# Fitting a minibinder to a bacterial response regulator

The surface covered here belongs to a bacterial response regulator. It runs along one helix, through a loop and onto the neighboring strand, mixing hydrophobic side chains with a few charged ones. A helical minibinder of 94 residues lies across it. All structures and binding outcomes below come from computation, and none has been measured.

Target sequence: MSDTKARLLLVDDEESFRTTLGKRLTERQYDVKSVGSGMEALDLLATTPIDVVILDIRMPGLSGIETLAEIRAKHLGVEVVLLTGHGDVPSAVEGMRLGAFDYLMKPYEIEGLLAKIEEAHAVKKEREERLRKAEERAQLDRLEKSMRF

Starting binder: MRITFDDFLEALRELEERLDGDPERALRLANMIFRAVRRLLGDDAGDEDLFLAVAYELLREYEALFEEHPDVPPSDDEAFNEFLERFAEEWARR

Here is the predicted structure of the unmutated complex.
Amino acid sequence: MSDTKARLLLVDDEESFRTTLGKRLTERQYDVKSVGSGMEALDLLATTPIDVVILDIRMPGLSGIETLAEIRAKHLGVEVVLLTGHGDVPSAVEGMRLGAFDYLMKPYEIEGLLAKIEEAHAVKKEREERLRKAEERAQLDRLEKSMRF
Amino acid sequence: MRITFDDFLEALRELEERLDGDPERALRLANMIFRAVRRLLGDDAGDEDLFLAVAYELLREYEALFEEHPDVPPSDDEAFNEFLERFAEEWARR
């Protein structure tokens, strides 16, 4: 296989949902971690490589939007897909402005979620490649300037 | 002129009423706009004031399109994508 599966983190306060969705994603060969709160998600991200976070907007305590803001501030290489209900639309618009990759409106089909995961992972890989090439060019430019001196 | 997120959200709600008051379509449109603006601005997308100014301009120009062509359905995703392509070409000339 030329591509590795995205490393996933599910963040939702409802245990039955996390267990059910986590199982379905694991059956599709994803590496899946799950936590019940935004604070647990931030703790895990500090020590665990994750590519895509699937984040419920409505949670008690640290909200999904507050959690997203922290992820964007501290973990720029991580893409976030928001799960939103109809009553959360203004919050979801805020999430898109804050840099969430995309959203899914509940109820949704699993295939729709898988598509968003793959799109987010692809964008992450493209951004990382673009940054790598830019760093290489900057190093060449610095070398060329020093050779002129 | 400085555009705030509240300014954008208010404009989005005004257009939502023309989209049959469907909040999901408003969210979809906002998402399409923000993704388009990130692509247009590249590295400059981190400048929040610039980001919102461009997003607001795009939203207002899309709204103006429907005012000039009241028989065109405002919820047509293909029409939005065609509009976005023209907007991106004009932006590149600036």
């Amino acid at each position: 296989m030329s591509d590795t599966k995205a490393r996933l983190l599910l963040v939702d306060d409802e245990e039955s949902f996390r267990t059910t969705l986590g199982k379905r994603l694991t059956e599709r060969q994803y590496d899946v971690k799950s936590v019940g709160s935004g604070m647990e998600a931030l703790d895990l991200l500090a020590t665990t490589p994750i590519d895509v976070v699937i984040l419920d907007i409505r949670m008690p305590g640290l909200s999904g939007i507050e959690t997203l803001a922290e992820i964007r501030a501290k973990h720029l290489g991580v893409e976030v897909v928001l799960l939103t209900g109809h009553g959360d639309v203004p919050s979801a618009v805020e999430g898109m402005r804050l840099g969430a990759f995309d959203y899914l409106m509940k109820p949704y089909e699993i295939e729709g979620l898988l598509a968003k995961i793959e799109e987010a992972h692809a964008v992450k890989k493209e951004r990382e490649e673009r940054l790598r090439k830019a760093e290489e060019r900057a190093q060449l430019d610095r070398l060329e300037k020093s050779m002129r001196f | 002129m400085r555009i705030t997120f509240d300014d954008f959200l208010e404009a989005l709600r005004e257009l939502e009423e023309r989209l049959d008051g469907d909040p999901e379509r408003a969210l979809r449109l906002a998402n399409m706009i923000f993704r388009a603006v990130r692509r247009l601005l590249g590295d400059d997308a981190g400048d929040e004031d610039l980001f919102l100014a461009v997003a607001y301009e795009l939203l207002r120009e899309y709204e103006a399109l429907f005012e000039e062509h009241p028989d065109v359905p405002p919820s047509d995703d293909e029409a939005f994508n065609e509009f976005l392509e023209r907007f991106a070409e004009e932006w590149a000339r600036r």

In the starting model, binder helix 1 meets the target's V93, E94 and R97. Helix 2 spans the patch from target V89 to M105, and helix 3 reaches target R97. Each candidate is compared with the parent sequence, the best binder so far, and every change is to the binder.

## Candidate 1: R35->N

Problem: What does R35->N, on helix 2, do to predicted binding?

Solution: The prediction is about level, so the parent stays. Arginine forms a salt bridge with target D102, while the shorter, neutral asparagine makes no lasting contact. Binder F8 and L9 pick up contacts with target V93 and P90, respectively. The salt bridge appears dispensable in this setting.

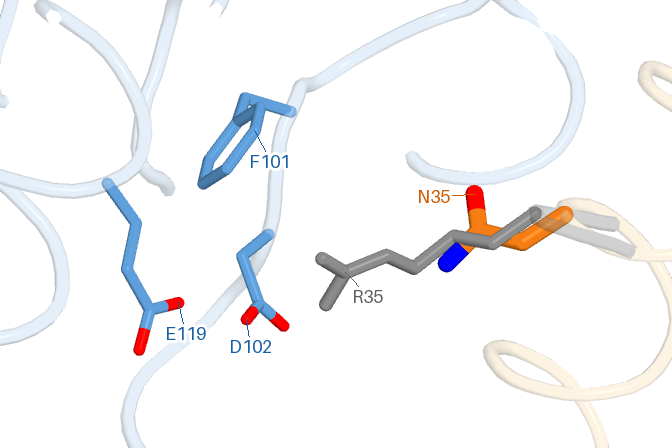
R35->N near target F101 and D102, with the old side chain gray, the new one orange and target residues blue. In every panel, a dashed line is a polar contact in that particular model; the discussion ignores those that don't recur across predictions.

## Candidate 2: F5->E, L9->H, L12->M, E48->L

Problem: How do F5->E, L9->H and L12->M on helix 1 fare with E48->L on helix 3?

Solution: The candidate comes out far behind in the prediction and is dropped. In the parent, binder F5, L9 and L12 gather around target V93, and E48 pairs with target R97. The new complex cannot be modelled reliably. Adding polarity beside a valine while removing a charge partner is plausibly costly, but no single change can be blamed.

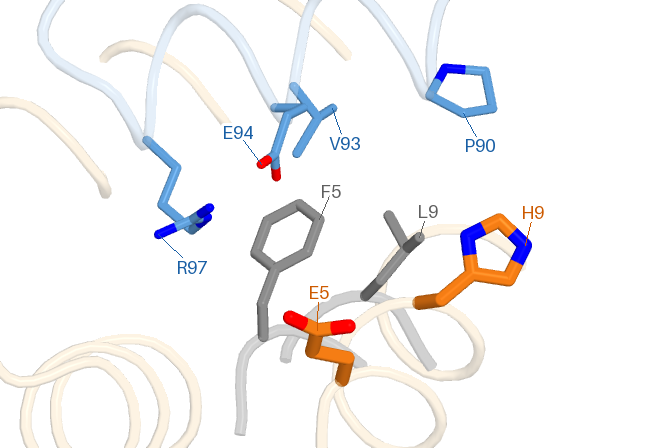
F5->E and L9->H near target P90, V93, E94 and R97.

## Candidate 3: P23->W, E24->W

Problem: How does helix 2 respond to P23->W and E24->W?

Solution: This is a poorer predicted binder, and the parent stays. Position 23 keeps target V89 and adds H86, while position 24 keeps target M105 and adds T84 and Y103. The wider contact does not explain the loss, though adjacent tryptophans may be awkward to accommodate.

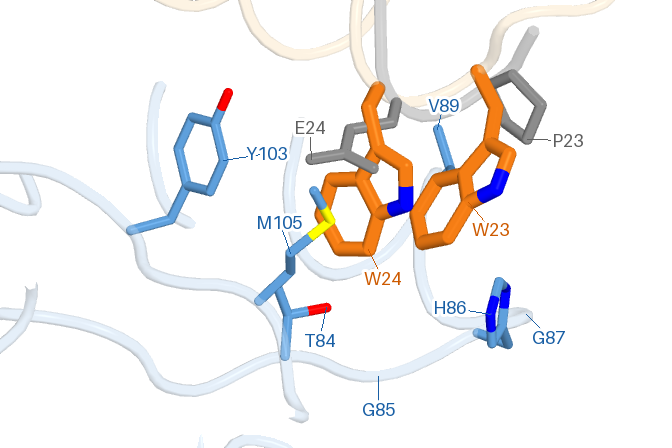
P23->W and E24->W near target T84, H86, V89, Y103 and M105.

## Candidate 4: L27->Y

Problem: What follows from L27->Y, on helix 2?

Solution: The calculation strongly disfavors it, so leucine stays. Binder L27 nestles among target A92, V93 and Y103. Tyrosine gives up V93, reaches T84, D88, V89 and M105, and hydrogen bonds to the target backbone at D88 and V89. Binder P23 also loses target V89. The longer, rigid side chain probably disturbs the fit more than its hydrogen bonds can repay.

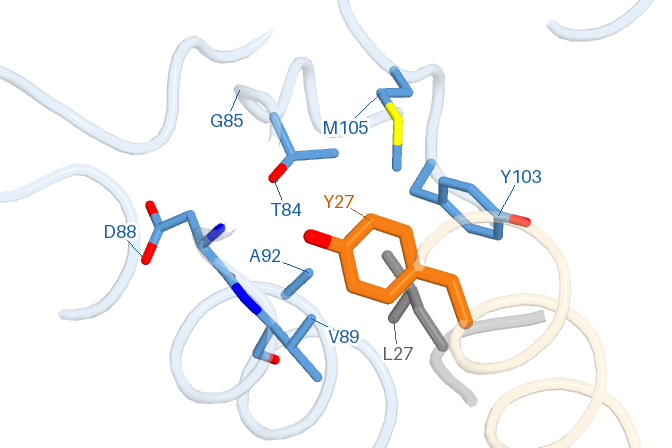
L27->Y among target T84, D88, V89, A92, Y103 and M105.

## Candidate 5: R28->F, F34->S

Problem: Where do R28->F and F34->S, both on helix 2, leave the design?

Solution: It falls far behind in the prediction, and neither change is kept. Binder R28 only grazes target Y103 in the parent, whereas F34 lies against target V93, M96 and R97. The candidate has no dependable placement. Losing the large hydrophobic ring to serine is the likelier cause, although the pair is not separated.

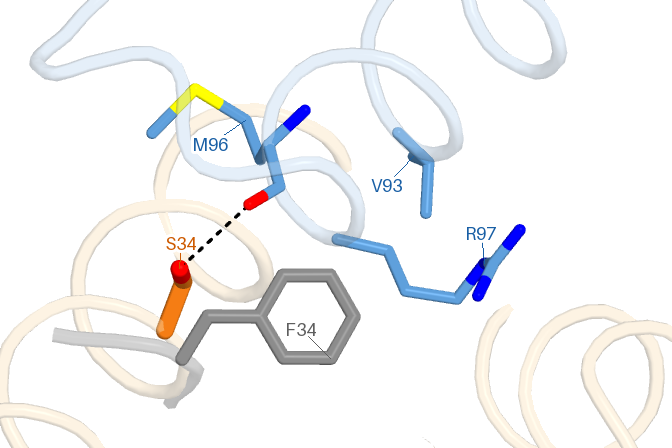
F34->S near target V93, M96 and R97.

## Candidate 6: N31->V

Problem: How does N31->V, midway along helix 2, compare with the parent?

Solution: It comes out ahead in the prediction and becomes the parent sequence. Asparagine touches target M96 and Y103 and hydrogen bonds to D102. Valine gives up the bond but keeps the other contacts. A nonpolar side chain may suit the methionine and aromatic ring well enough to outweigh that loss.

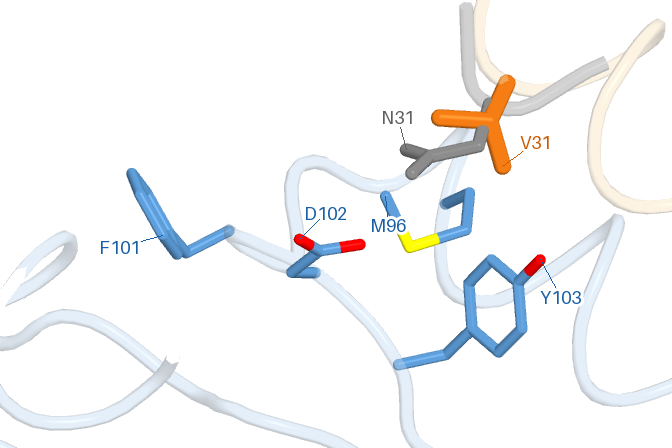
N31->V beside target M96, D102 and Y103.

## Candidate 7: V31->N, R35->K, E48->D, F51->L

Problem: What comes of V31->N and R35->K on helix 2, with E48->D and F51->L on helix 3?

Solution: The calculation favors this set, and all four changes enter the parent sequence. Binder N31 regains its hydrogen bond to target D102. K35 keeps the salt bridge to D102 but loses arginine's bond to the target F101 backbone. D48 preserves the pairing with target R97, which L51 brushes more lightly than phenylalanine did. Binder L52 now touches R97, and F34 loses target V93.

The gain belongs to the group. Since valine beat asparagine on its own, the return to N31 cannot be assumed to help.

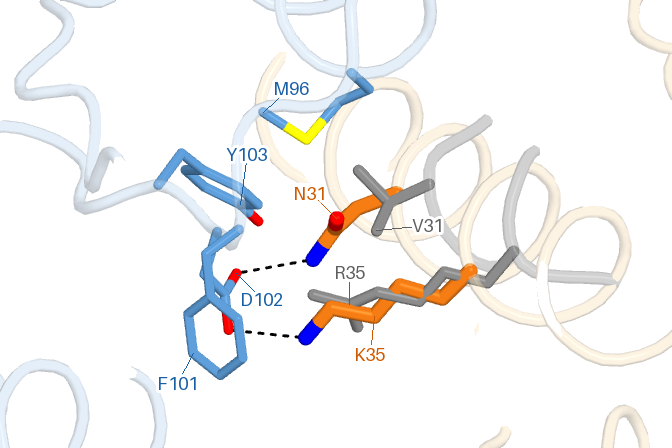
V31->N and R35->K near target M96, F101, D102 and Y103.

## Candidate 8: F5->E, A30->M, R38->K, L51->W

Problem: What happens with F5->E, A30->M, R38->K and L51->W, spread over three helices?

Solution: The result is a much poorer predicted binder and is set aside. In the parent, binder F5 and A30 touch target V93, R38 hydrogen bonds to the target backbone at M96 and R97, and L51 skims R97. No trustworthy complex emerges for the candidate. Glutamate near target E94 could be repelled, and the larger residues could crowd the interface, but these remain guesses.

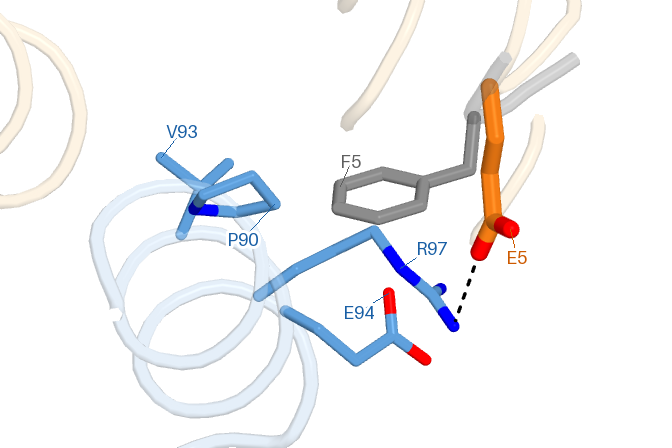
F5->E near target P90, V93, E94 and R97.

## Candidate 9: E24->D

Problem: What is the effect of E24->D, early in helix 2?

Solution: The prediction hardly moves, and the parent keeps glutamate. Aspartate retains target M105 and adds hydrogen bonding to Y103, as does binder R28. Binder L27 gains target M96 and M105, but both it and L12 lose V93. The gains and losses may simply cancel.

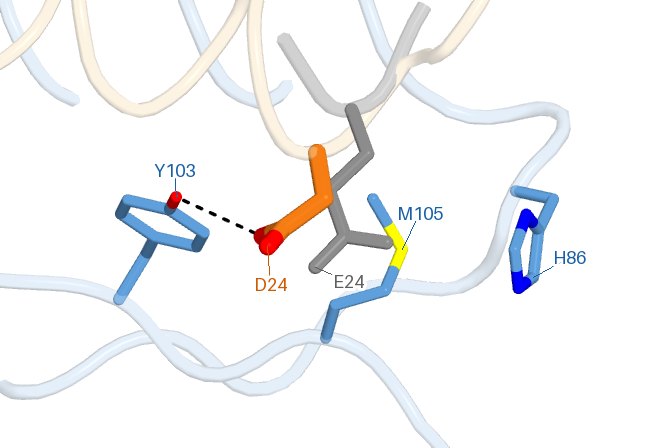
E24->D near target H86, Y103 and M105.

## Candidate 10: P23->S, L27->Y

Problem: How does P23->S combine with L27->Y on helix 2?

Solution: The pair lands far behind in the prediction and is discarded. Serine loses proline's contact with target V89. Tyrosine keeps target Y103 but exchanges A92 and V93 for V89 and M105, and binder L12 also leaves V93. Given candidate 4, tyrosine could account for the decline, and a small polar neighbor does not rescue it.

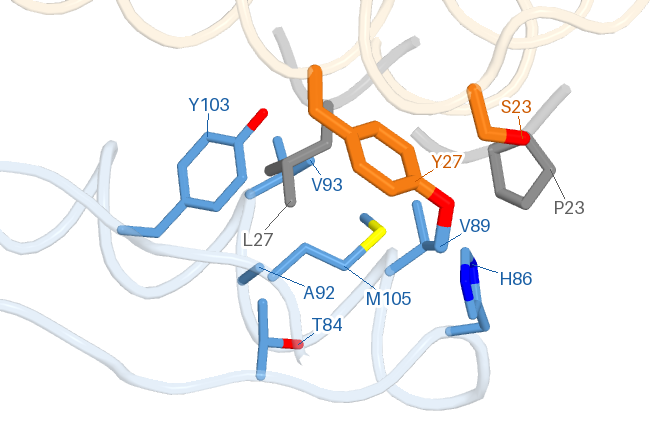
P23->S and L27->Y near target V89, A92, V93, Y103 and M105.

## Candidate 11: F34->M, K35->N, R38->H, L51->W

Problem: How do F34->M, K35->N and R38->H on helix 2 perform with L51->W on helix 3?

Solution: They are heavily disfavored by the calculation, and the parent stands. Binder F34, R38 and, lightly, L51 converge on the target's M96 and R97 region, while K35 pairs with D102. The candidate's position is too uncertain to read contacts from. Asparagine at 35 was tolerated earlier, so suspicion falls more on the other changes.

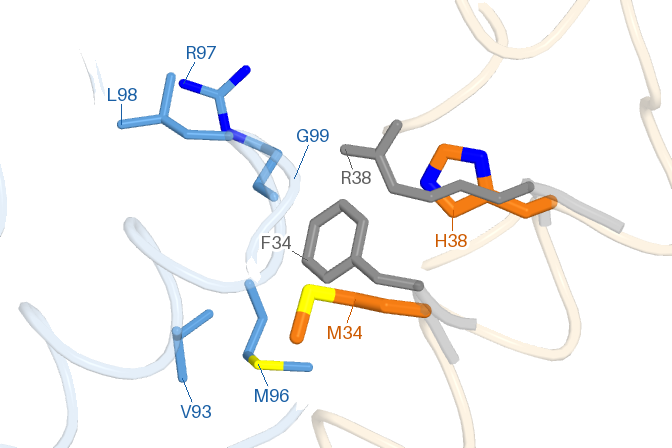
F34->M and R38->H near target M96, R97, L98 and G99.

## Candidate 12: L27->Y

Problem: What does L27->Y do alone in the current parent sequence?

Solution: It makes a far poorer predicted binder, so L27 remains. Tyrosine keeps target A92 and Y103, trades V93 for V89 and M105, and hydrogen bonds to the target backbone at G85 and V89. The repeated penalty suggests that this site suits leucine's compact shape better than a long aromatic side chain.

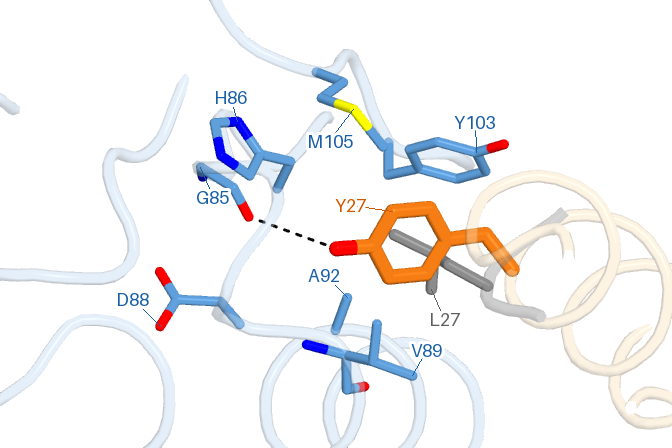
L27->Y among target G85, V89, A92, Y103 and M105.

## Candidate 13: P23->I, E24->Y

Problem: How does the prediction treat P23->I and E24->Y on helix 2?

Solution: It finds them roughly even with the parent, which is retained. Isoleucine takes over the contact with target V89, and tyrosine the one with M105. Binder L12 and L27 lose target V93, and L27 also loses A92. This end of the helix seems to accept some added bulk without profiting from it.

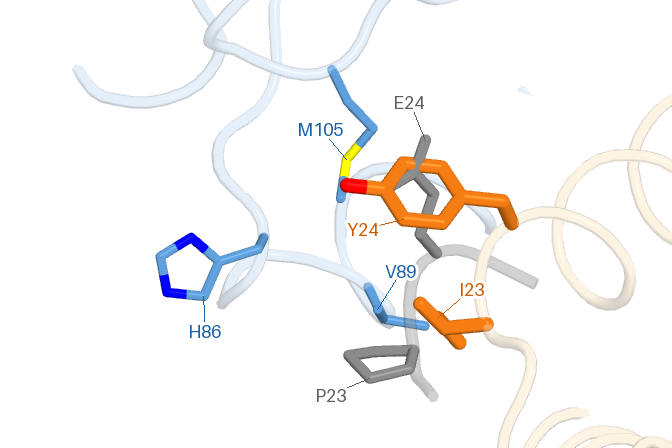
P23->I and E24->Y near target H86, V89 and M105.

## Candidate 14: L27->W, F34->I

Problem: What results from L27->W and F34->I, both on helix 2?

Solution: The candidate trails far behind in the prediction and is not kept. Tryptophan leaves leucine's site among target A92, V93 and Y103 for V89 and P90. Isoleucine holds target M96 but loses R97. Binder N31 and K35 add contacts, while F8 and L9 lose theirs on the target helix. This suggests a shifted binder, though either change could contribute.

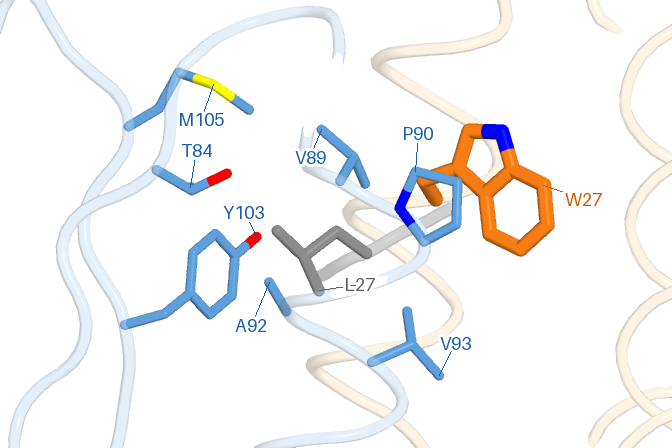
L27->W near target V89, P90, A92, V93 and Y103.

## Candidate 15: F5->L, V37->A

Problem: How do F5->L on helix 1 and V37->A on helix 2 fare together?

Solution: They give a better predicted binder, which becomes the parent sequence. Phenylalanine touches target V93, E94 and R97, whereas leucine touches only E94. Position 37 has no persistent target contact either way. Binder L12, L27 and A30 lose target V93, but L27 gains M96 and M105, and P23 gains H86. Smaller side chains may let the binder settle differently, though the contacts do not show which change helps.

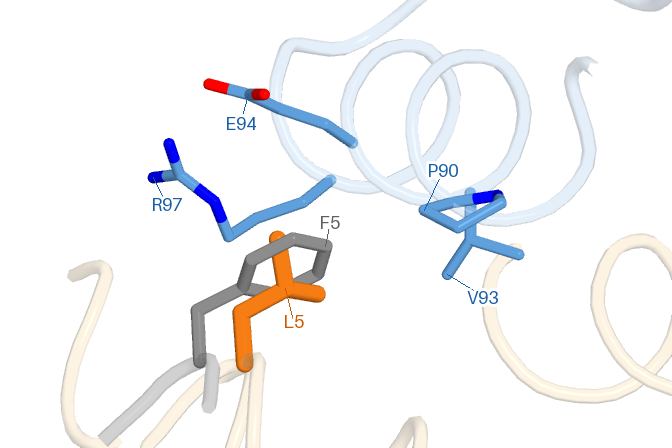
F5->L near target P90, V93, E94 and R97.

## Candidate 16: F8->L, R28->K, K35->L, R38->A

Problem: What follows when F8->L on helix 1 joins R28->K, K35->L and R38->A on helix 2?

Solution: The calculation disfavors the set by a wide margin, leaving the parent in place. Binder L8 only grazes target V93, which F34 now touches, and K28 preserves a backbone hydrogen bond with target Y103. L35 loses the salt bridge to target D102, and A38 cannot replace arginine's bonds to the target backbone at M96 and R97. Since candidate 1 tolerates losing that salt bridge, R38 and F8 are the stronger suspects.

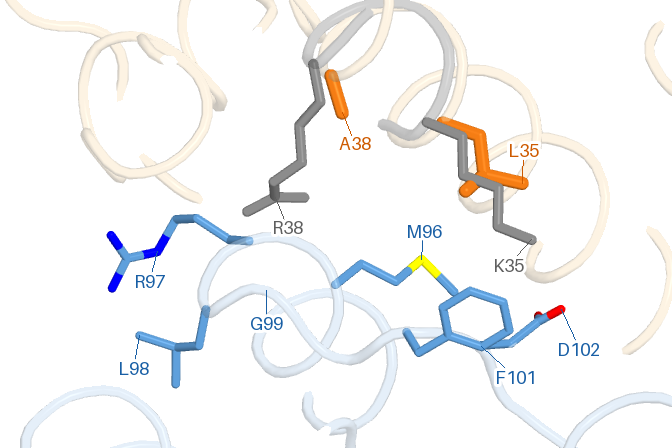
K35->L and R38->A near target M96, R97, F101 and D102.

## Candidate 17: M1->G, E24->D

Problem: What do M1->G at the binder's N terminus and E24->D on helix 2 do?

Solution: Predicted binding is essentially unchanged, so neither is adopted. Position 1 has no stable contact before or after. Aspartate again adds hydrogen bonding to target Y103, while binder P23 gains target M105 and A30 loses M96. As in candidate 9, the extra bonding brings no clear benefit.

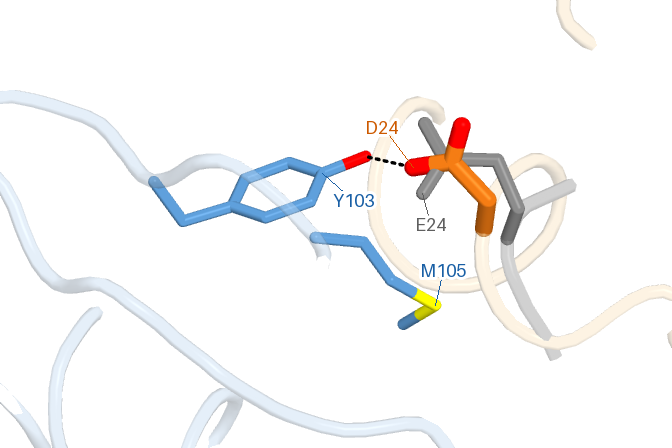
E24->D beside target Y103 and M105.

## Candidate 18: E14->R, E24->D, L29->A, S75->G

Problem: How does E24->D fare with E14->R on helix 1, L29->A on helix 2 and S75->G in a loop?

Solution: This candidate comes out behind in the prediction, and the parent holds. Aspartate bonds to target Y103 as before, and the other changed positions make no sustained target contact. Binder P23 gains target M105, L27 loses it, and K35 loses its salt bridge to target D102. Because E24->D was neutral earlier, the other changes may act indirectly through the binder's fold.

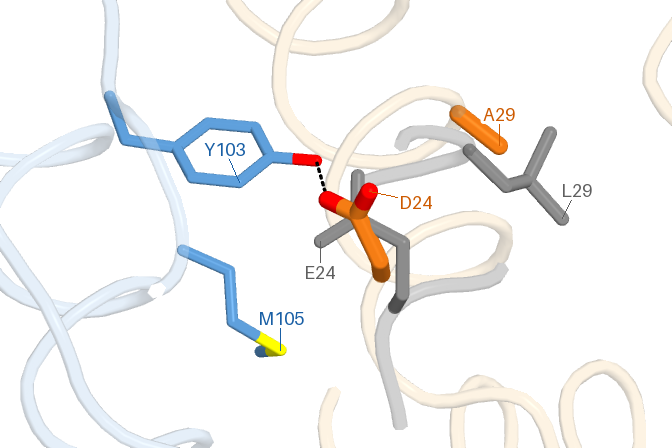
E24->D and L29->A, shown with target Y103 and M105.

## The resulting design

The best design is candidate 15, which comes out far ahead of the start in the prediction and has a confidently modelled interface. It carries F5->L, R35->K, V37->A, E48->D and F51->L.

Final binder: MRITLDDFLEALRELEERLDGDPERALRLANMIFKAARRLLGDDAGDDDLLLAVAYELLREYEALFEEHPDVPPSDDEAFNEFLERFAEEWARR

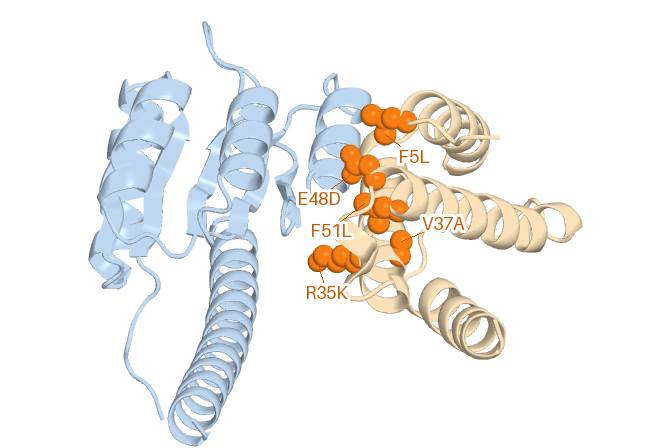
The final complex, with the target pale blue, the binder pale orange and side chains that differ from the start as orange spheres.

## What this target wants

The predictions favor a hydrophobic center on binder helix 2. L27 fits among target V89, A92, M96, Y103 and M105, and F34 covers M96 and R97. Leucine at 27 has the clearest support, while the evidence for F34 comes from combined changes. Position 31 works as asparagine or valine. On helix 1, the favored design places nonpolar L5, F8 and L9 along target P90, V93 and E94.

Around that center, the calculation favors designs that keep R38 against the target backbone and an acid at binder position 48 facing target R97, with L51 and L52 alongside. Binder K35 complements target D102, although that salt bridge appears negotiable.

The predictions argue against tyrosine at binder position 27, and probably tryptophan too. Paired tryptophans at 23 and 24 are also disfavored, as are the combinations that put glutamate at 5 or replace F34 or R38. On this surface, a good fit appears to count for more than added bulk or extra hydrogen bonds.